Scientist: The target is polyamine aminopropyltransferase from Alphaproteobacteria.

Target sequence: MTRIFSETLHRGYAQTMAIEGDMLADERSSFQHIQIFDTPSVGRVMVLDGNVQITERDEASYSEMLTHLPILETGTVKRVLIIGGGDGAVAEEALKHPDLHVDMCEIDERVVALCKTHLASVHKGVFDHPRFTLHVRDAFDFMREGENRGAFDLIVADRPDPIGPAEVLFRTEFYELLRESLTDTGVVVFQNGVPFFQPEELSGTLAQLRQVFSHSGCYLTVTPTYVGGFMALTWGSRGTALGSAPRHVVEERFRHSTIQTDYYNVDIHAAAFMLPEWIRRLTHR

Starting binder: MNENEREILERLEELEEEALEVLEAIRSGDTESLSESPEELFNKIRRRRSYAFYHGRSIEEEEVVEAKKRVDKTLIEILLLIRAS

This is the structural model for those sequences.
């Protein structure tokens, strides 16, 4: 009998995929329920608390657009902080660029351990990279340390920010801490979900970013196993706005890099800022 | 209630129970019985709350929505008491 995984995040709307073979991981950490299994259609999948987080087949659009776009836009990234991202996908893409160092704060050590074992096709050995440092700890505590003030040229936030009734007390502190952890030209980028099903998450994050950063906005990617189409990637900058770099500058930076990509190119880089009208309206809320 | 909603609800109920233990200890003046300080326990519960709220962000099931409210109400009460001292 073929076992079926069902993701039922959205009211009255689901996706399913067949499970191939035995579960490779099925355990609860202090933070979340972690499942890893193979599928015939999208390769190996990690599911966190019933939500598809990453698949072998579509992770490139996610990981590449969170890294290569802001790195090539700014041209000055030497130090990257990744908040979350314990599957290693974002770190692996960032480290394709020479001369930069990646610090990862992943609080759930079980995610890291299971991904090391089962998702080598994703992380490609990044956890052993000489320009990579793993911190199994809370990113808030890490960023509050004095040596981490003004320390990062790029922060990629691949974890939940505070939401709900207490969010005023938690969310403002988080965004201010991100700004204070960035260099004077630094940029933070967020995985901000799928606006089709969660329009308030996009508009709410952009409102917070506008209060804290002189430049902020979003660009888009498509990760097919995230139900709803476009994924929004929001950003805040202490330096120049993302999307403001001249195309020929981005082209030259990409050409001089040695990176190989499956999704990113200079055309997609430019196109990512071109918003459907209904998403554009959400950005002005 | 589907499997995903049940999973998130169970995690929220665990968080509520842990938060209530901290709150009770503060209110009774018996914080020495706790394994860590109230502030340390508050921060650990808050971090785990963030994951449950994020993973359940689209869930509209009434039991889950109410559990989220109970967790946050308890955490806010703890925070106010910690800051008042």
């Amino acid at each position: 009998m073929t076992r079926i995984f069902s993701e039922t995040l959205h009211r009255g709307y689901a996706q399913t995929m067949a499970i191939e073979g035995d579960m490779l991981a099925d355990e609860r950490s202090s933070f979340q329920h972690i499942q890893i299994f193979d599928t015939p259609s999208v390769g190996r999948v990690m599911v966190l608390d019933g939500n598809v987080q990453i698949t072998e087949r579509d992770e490139a659009s996610y990981s590449e657009m969170l890294t290569h776009l802001p790195i090539l836009e700014t041209g000055t990234v030497k130090r990257v902080l990744i908040i979350g991202g314990g599957d290693g996908a974002v770190a692996e893409e960032a480290l394709k660029h020479p001369d930069l160092h990646v610090d990862m704060c992943e609080i759930d050590e079980r995610v890291v351990a299971l991904c090391k074992t089962h998702l080598a096709s994703v992380h490609k050995g990044v956890f052993d990279h000489p320009r990579f440092t793993l911190h199994v700890r809370d990113a808030f505590d890490f960023m509050r340390e004095g040596e981490n003030r003004g320390a990062f040229d790029l922060i990629v936030a691949d974890r939940p920010d505070p939401i709900g009734p207490a969010e005023v007390l938690f969310r403002t502190e988080f965004y201010e801490l991100l700004r204070e952890s960035l260099t004077d030209t630094g940029v933070v980028v967020f995985q901000n979900g799928v606006p089709f099903f969660q329009p308030e998450e996009l508009s709410g994050t952009l409102a917070q970013l506008r209060q804290v950063f002189s430049h902020s906005g979003c660009y888009l990617t498509v990760t097919p196993t995230y139900v709803g189409g476009f994924m929004a990637l929001t950003w805040g900058s202490r330096g120049t706005a993302l999307g403001s770099a001249p195309r020929h500058v981005v082209e030259e930076r990409f050409r001089h890099s040695t990176i190989q990509t499956d999704y990113y190119n200079v055309d997609i880089h430019a196109a990512a800022f071109m918003l459907p009208e209904w998403i554009r309206r959400l950005t002005h809320r | 209630m589907n499997e995903n909603e049940r999973e998130i609800l169970e995690r929220l109920e665990e968080l509520e129970e842990e938060a209530l233990e901290v709150l009770e200890a503060i209110r009774s003046g018996d914080t020495e019985s706790l394994s860590e300080s109230p502030e340390e326990l508050f921060n650990k519960i808050r971090r785990r709350r963030s994951y449950a709220f994020y993973h359940g962000r689209s869930i509209e099931e009434e039991e889950v929505v109410e559990a989220k409210k109970r967790v946050d109400k308890t955490l806010i009460e703890i925070l106010l008491l910690i800051r008042a001292s």

The structures and binding effects here are all computed, not measured.

What happens when the binder takes Arg48 to Glu, Tyr51 to Ser and Phe53 to Leu together?

Colleague: Predicted binding is far weaker, so the start remains the running best. Originally, on binder helix 2, Arg48 touches target Ser30 and Phe31, Tyr51 lies against target Phe31, Gln32, Ile107 and Pro160, and Phe53 meets target Ile163. The candidate cannot be placed reliably. Reversing a charge and removing aromatic rings could both cost binding, but their effects are not separated.

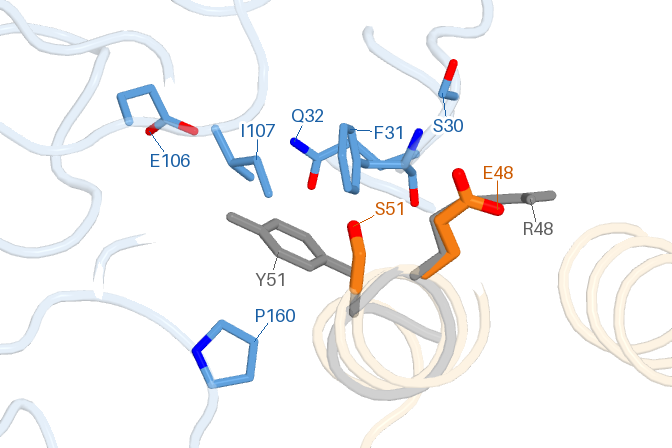
Binder Tyr51 to Ser and Arg48 to Glu are overlaid on the earlier pose near target Ser30, Phe31 and Ile107, with old side chains gray, new ones orange and target residues blue. Throughout, dashed lines are the polar contacts of just the one model drawn; the description keeps to bonds found in a majority of the models.

Scientist: What about binder Arg48 to Ser alone?

Colleague: Computed binding goes down, and we keep the start. Arginine hydrogen-bonds to the backbone of target Ser30 and rests against Phe31. Serine is probably too short to do the same, though this candidate's placement is uncertain.

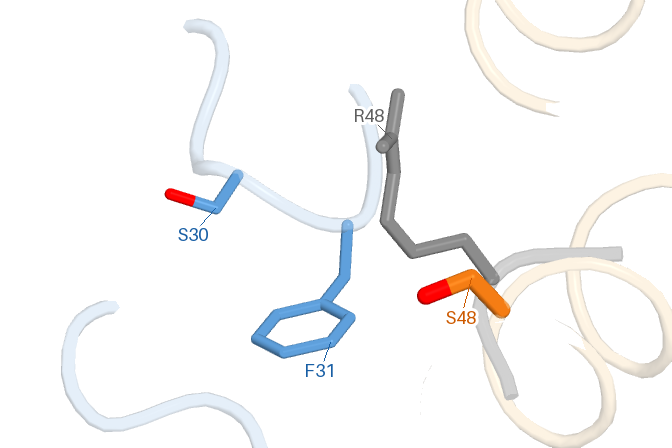
Binder Arg48 to Ser is shown beside target Ser30 and Phe31.

Scientist: And Asp72 to Asn, on binder helix 3?

Colleague: It is predicted to be neutral and is not kept. Both side chains touch target Ala166, suggesting that the charge matters little here.

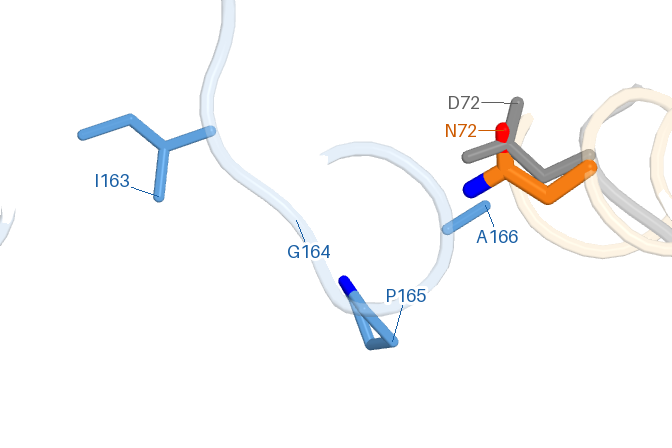
Binder Asp72 to Asn appears near target Pro165 and Ala166.

Scientist: How do binder Glu7 to His, Ser58 to Ile and Arg83 to Val fare?

Colleague: Predicted affinity decreases, so the start stays. Glu7, on binder helix 1, forms a salt bridge with target Arg28 and a hydrogen bond with His33. Binder Ser58, in a loop, and Arg83, on helix 3, only graze the target. Losing the salt bridge is a plausible cause, but the mutations come together and yield no dependable pose.

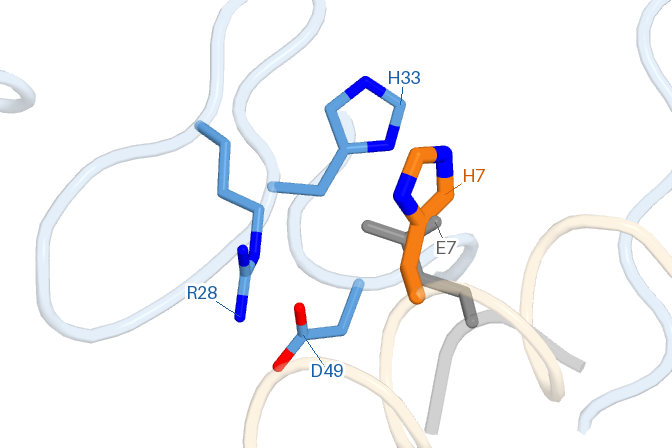
Binder Glu7 to His is shown with target Arg28, His33 and Asp49.

Scientist: What does Arg47 to Ile do on binder helix 2?

Colleague: Predicted binding is stronger, and this becomes the running best. Arginine lies against target Ile107 and Asp138, with salt bridges to Asp138 and Asp141. Isoleucine gives up the bridges, keeps the packing and also reaches target Phe31. A branched hydrocarbon seems to suit the nonpolar surface of Phe31 and Ile107, even though binder Glu7 and Arg48 lose hydrogen bonds.

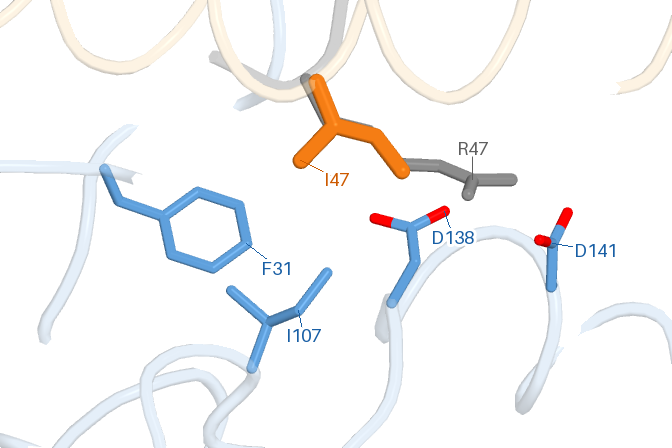
Binder Arg47 to Ile sits among target Phe31, Ile107, Asp138 and Asp141.

Scientist: Suppose we add binder Arg49 to Ala, His55 to Arg and Ser58 to Phe?

Colleague: Computed binding goes up, and all three enter the running best. On binder helix 2, Ala49 drops arginine's hydrogen bonds to the backbone of target Ile163 and Gly164. Nearby, binder Arg55 keeps the hydrogen bond to target Gln32, adding one to the Leu48 backbone and a salt bridge with Asp49. Binder Phe58 covers target Leu9, His10 and Gln198, where serine rested only on Leu9. That broader packing may help, but this candidate alone cannot assign credit.

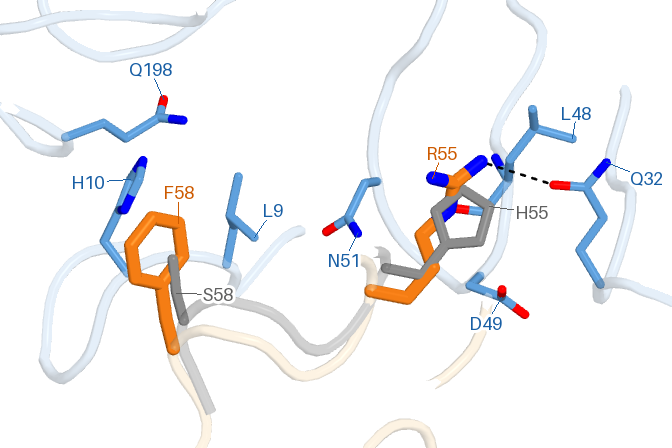
Binder His55 to Arg and Ser58 to Phe appear with target Leu9, His10, Gln32, Asp49 and Gln198.

Scientist: What if binder Arg55 goes back to His?

Colleague: Predicted affinity increases, giving a new running best. Histidine loses the salt bridge with target Asp49 and the bond to the Leu48 backbone, but nestles against both residues and still hydrogen-bonds to Gln32. A ring may fit here better than a long, charged chain. This also implies that the previous gain comes from binder Ala49, Phe58 or both.

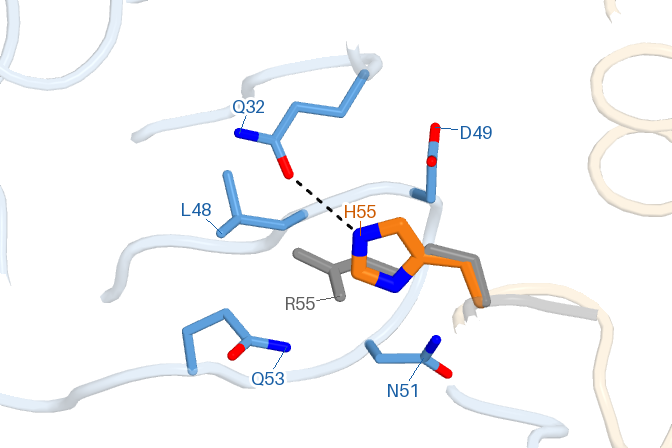
Binder Arg55 to His is drawn beside target Gln32, Leu48 and Asp49.

Scientist: How about binder Tyr51 to Phe?

Colleague: Computed binding holds steady, so tyrosine stays. Either ring contacts target Phe31, Gln32 and Ile107, which suggests that the hydroxyl adds little.

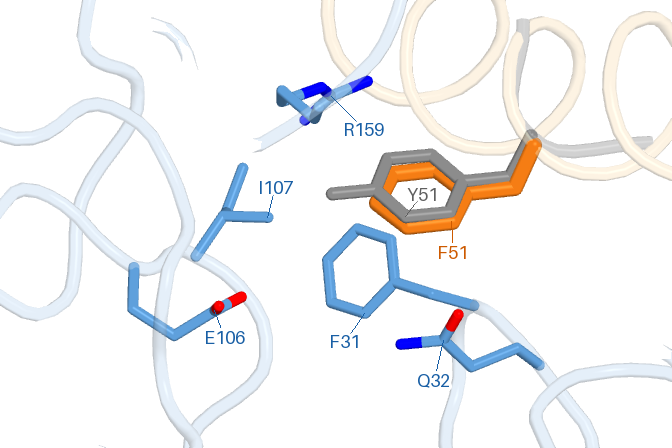
Binder Tyr51 to Phe is shown with target Phe31, Gln32 and Ile107.

Scientist: And binder Asn43 to Glu, His55 to Tyr and Asp72 to Asn together?

Colleague: The combination is predicted to be neutral and is not carried forward. Binder position 43, on helix 2, has no lasting target contact either way. Binder Tyr55 preserves histidine's contacts and adds packing against target Gln32 and Asn51. Binder Asn72 keeps a hydrogen bond to the backbone of target Ala166 but loses touch with Pro165. The effects may each be small, or they may cancel.

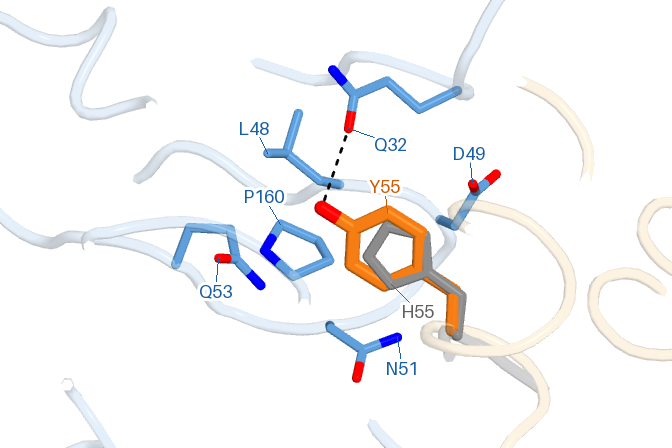
Binder His55 to Tyr appears among target Gln32, Leu48, Asp49 and Asn51.

Scientist: What comes of Arg57 to Met in the binder's loop?

Colleague: Predicted affinity is about the same, and arginine stays. Its salt bridge with target Glu201 gives way to glancing contact with Ile163, Gln198 and Glu201. The bridge may be worth little overall, perhaps because water competes for both charges.

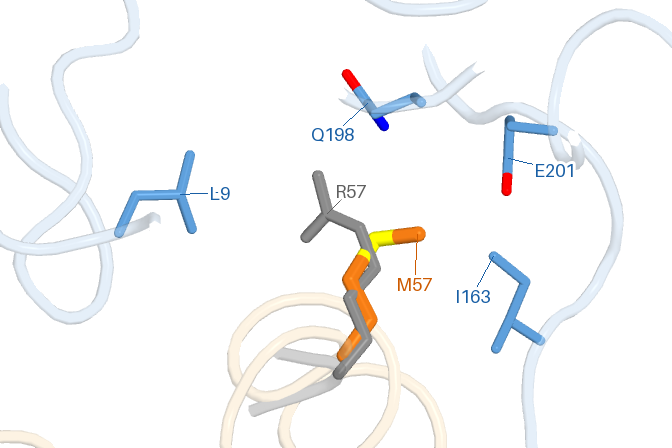
Binder Arg57 to Met is drawn near target Ile163, Gln198 and Glu201.

Scientist: What about binder Phe53 to Leu by itself?

Colleague: By the model, it is about as likely to bind, so the running best stands. Phenylalanine lies against target Ile163 and Gly164, whereas leucine only brushes Gly164. That packing appears dispensable in this design.

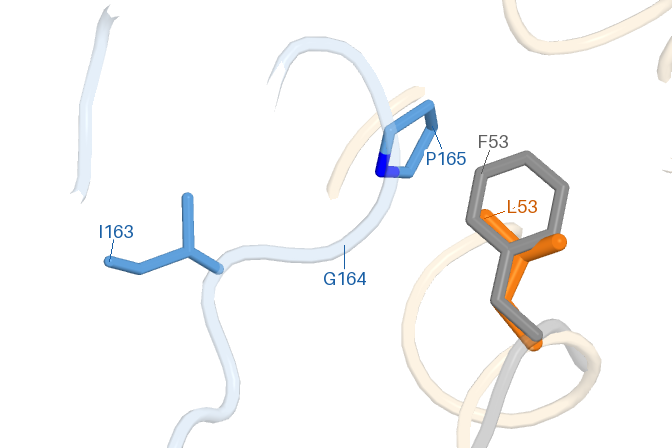
Binder Phe53 to Leu is shown beside target Ile163 and Gly164.

Scientist: And binder Phe58 to Arg?

Colleague: This mutation is predicted to be deleterious, so phenylalanine stays. Arginine still meets target Leu9 and His10 but loses Gln198. An uncharged, flat ring probably covers this patch better than a flexible, charged side chain.

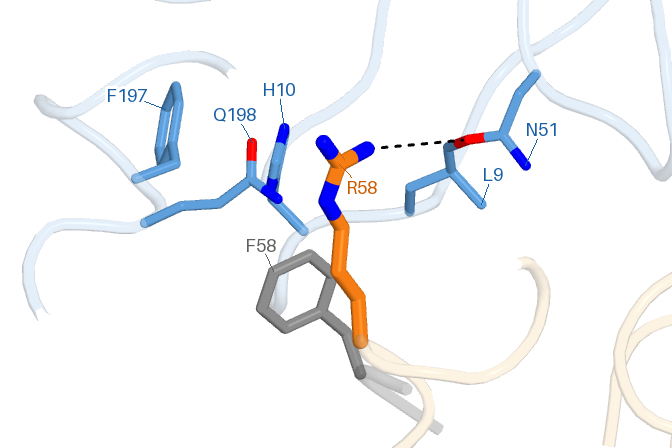
Binder Phe58 to Arg appears with target Leu9, His10 and Gln198.

Scientist: How do binder Glu7 to Arg, Arg46 to Lys and Arg48 to His fare?

Colleague: Computed binding goes down sharply, and none is kept. Binder Arg7 puts a positive charge beside target Arg28, where glutamate made a salt bridge. On binder helix 2, Lys46 loses arginine's contact with target Phe170, while His48 keeps contact with target Phe31 and gains a hydrogen bond to the Ser30 backbone. The binder also shifts, and its Arg11 loses its bonds to target Phe31 and Asp49. Charge repulsion may contribute, but no mutation is isolated.

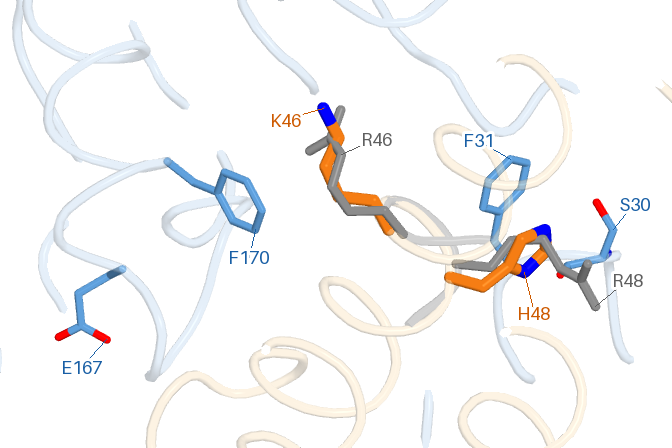
Binder Arg48 to His and Arg46 to Lys are shown with target Ser30, Phe31, Glu167 and Phe170.

Scientist: What does binder Tyr51 to Leu do?

Colleague: Predicted binding is essentially unchanged, and tyrosine stays. Leucine holds on to target Phe31 but not Gln32 or Ile107, while binder Arg46 gains a salt bridge with target Asp138. A ring seems unnecessary here, though adjustments elsewhere may compensate.

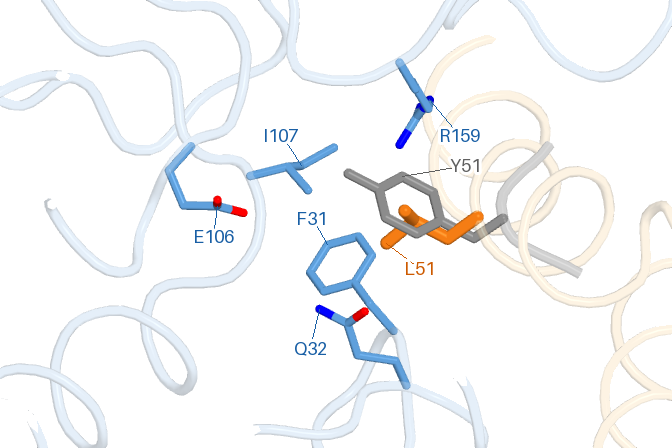
Binder Tyr51 to Leu is drawn near target Phe31, Gln32 and Ile107.

Scientist: Which candidate is best overall?

Colleague: The binder carrying Arg47 to Ile, Arg49 to Ala and Ser58 to Phe, with His55 restored. Its predicted binding is far stronger than the start's, and its interface is modelled with confidence.

Its sequence: MNENEREILERLEELEEEALEVLEAIRSGDTESLSESPEELFNKIRIRASYAFYHGRFIEEEEVVEAKKRVDKTLIEILLLIRAS

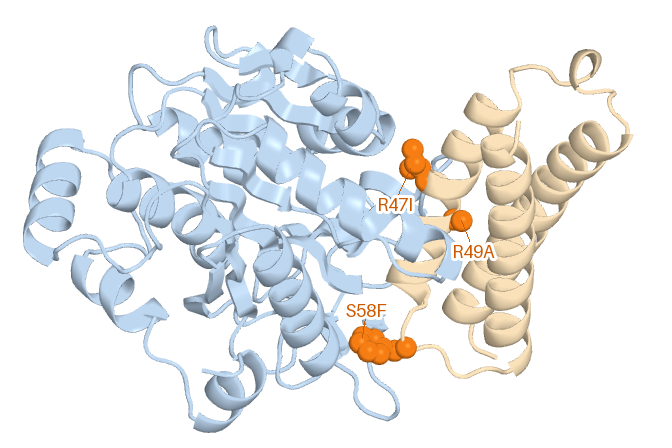
The whole final complex shows the target in pale blue and the binder in pale orange, with side chains that differ from the start as orange spheres.

Scientist: So what does this target want from a binder?

Colleague: The predictions favor close packing by largely uncharged side chains. That means isoleucine at binder position 47 against target Phe31 and Ile107, phenylalanine at 58 across target Leu9, His10 and Gln198, and histidine, or possibly tyrosine, at 55 beside target Gln32, Leu48 and Asp49. Arginine fares worse at each position, even where it makes salt bridges.

They also favor keeping the long binder Arg48 against target Phe31. With less certainty, since the evidence comes from combined mutations, they favor binder Glu7 opposite target Arg28, Arg46 against target Phe170, and a small Ala49. Binder positions 51, 53, 57 and 72 tolerate the single mutations tried. The predictions argue against shortening position 48 to serine and, tentatively, against placing a positive charge beside target Arg28.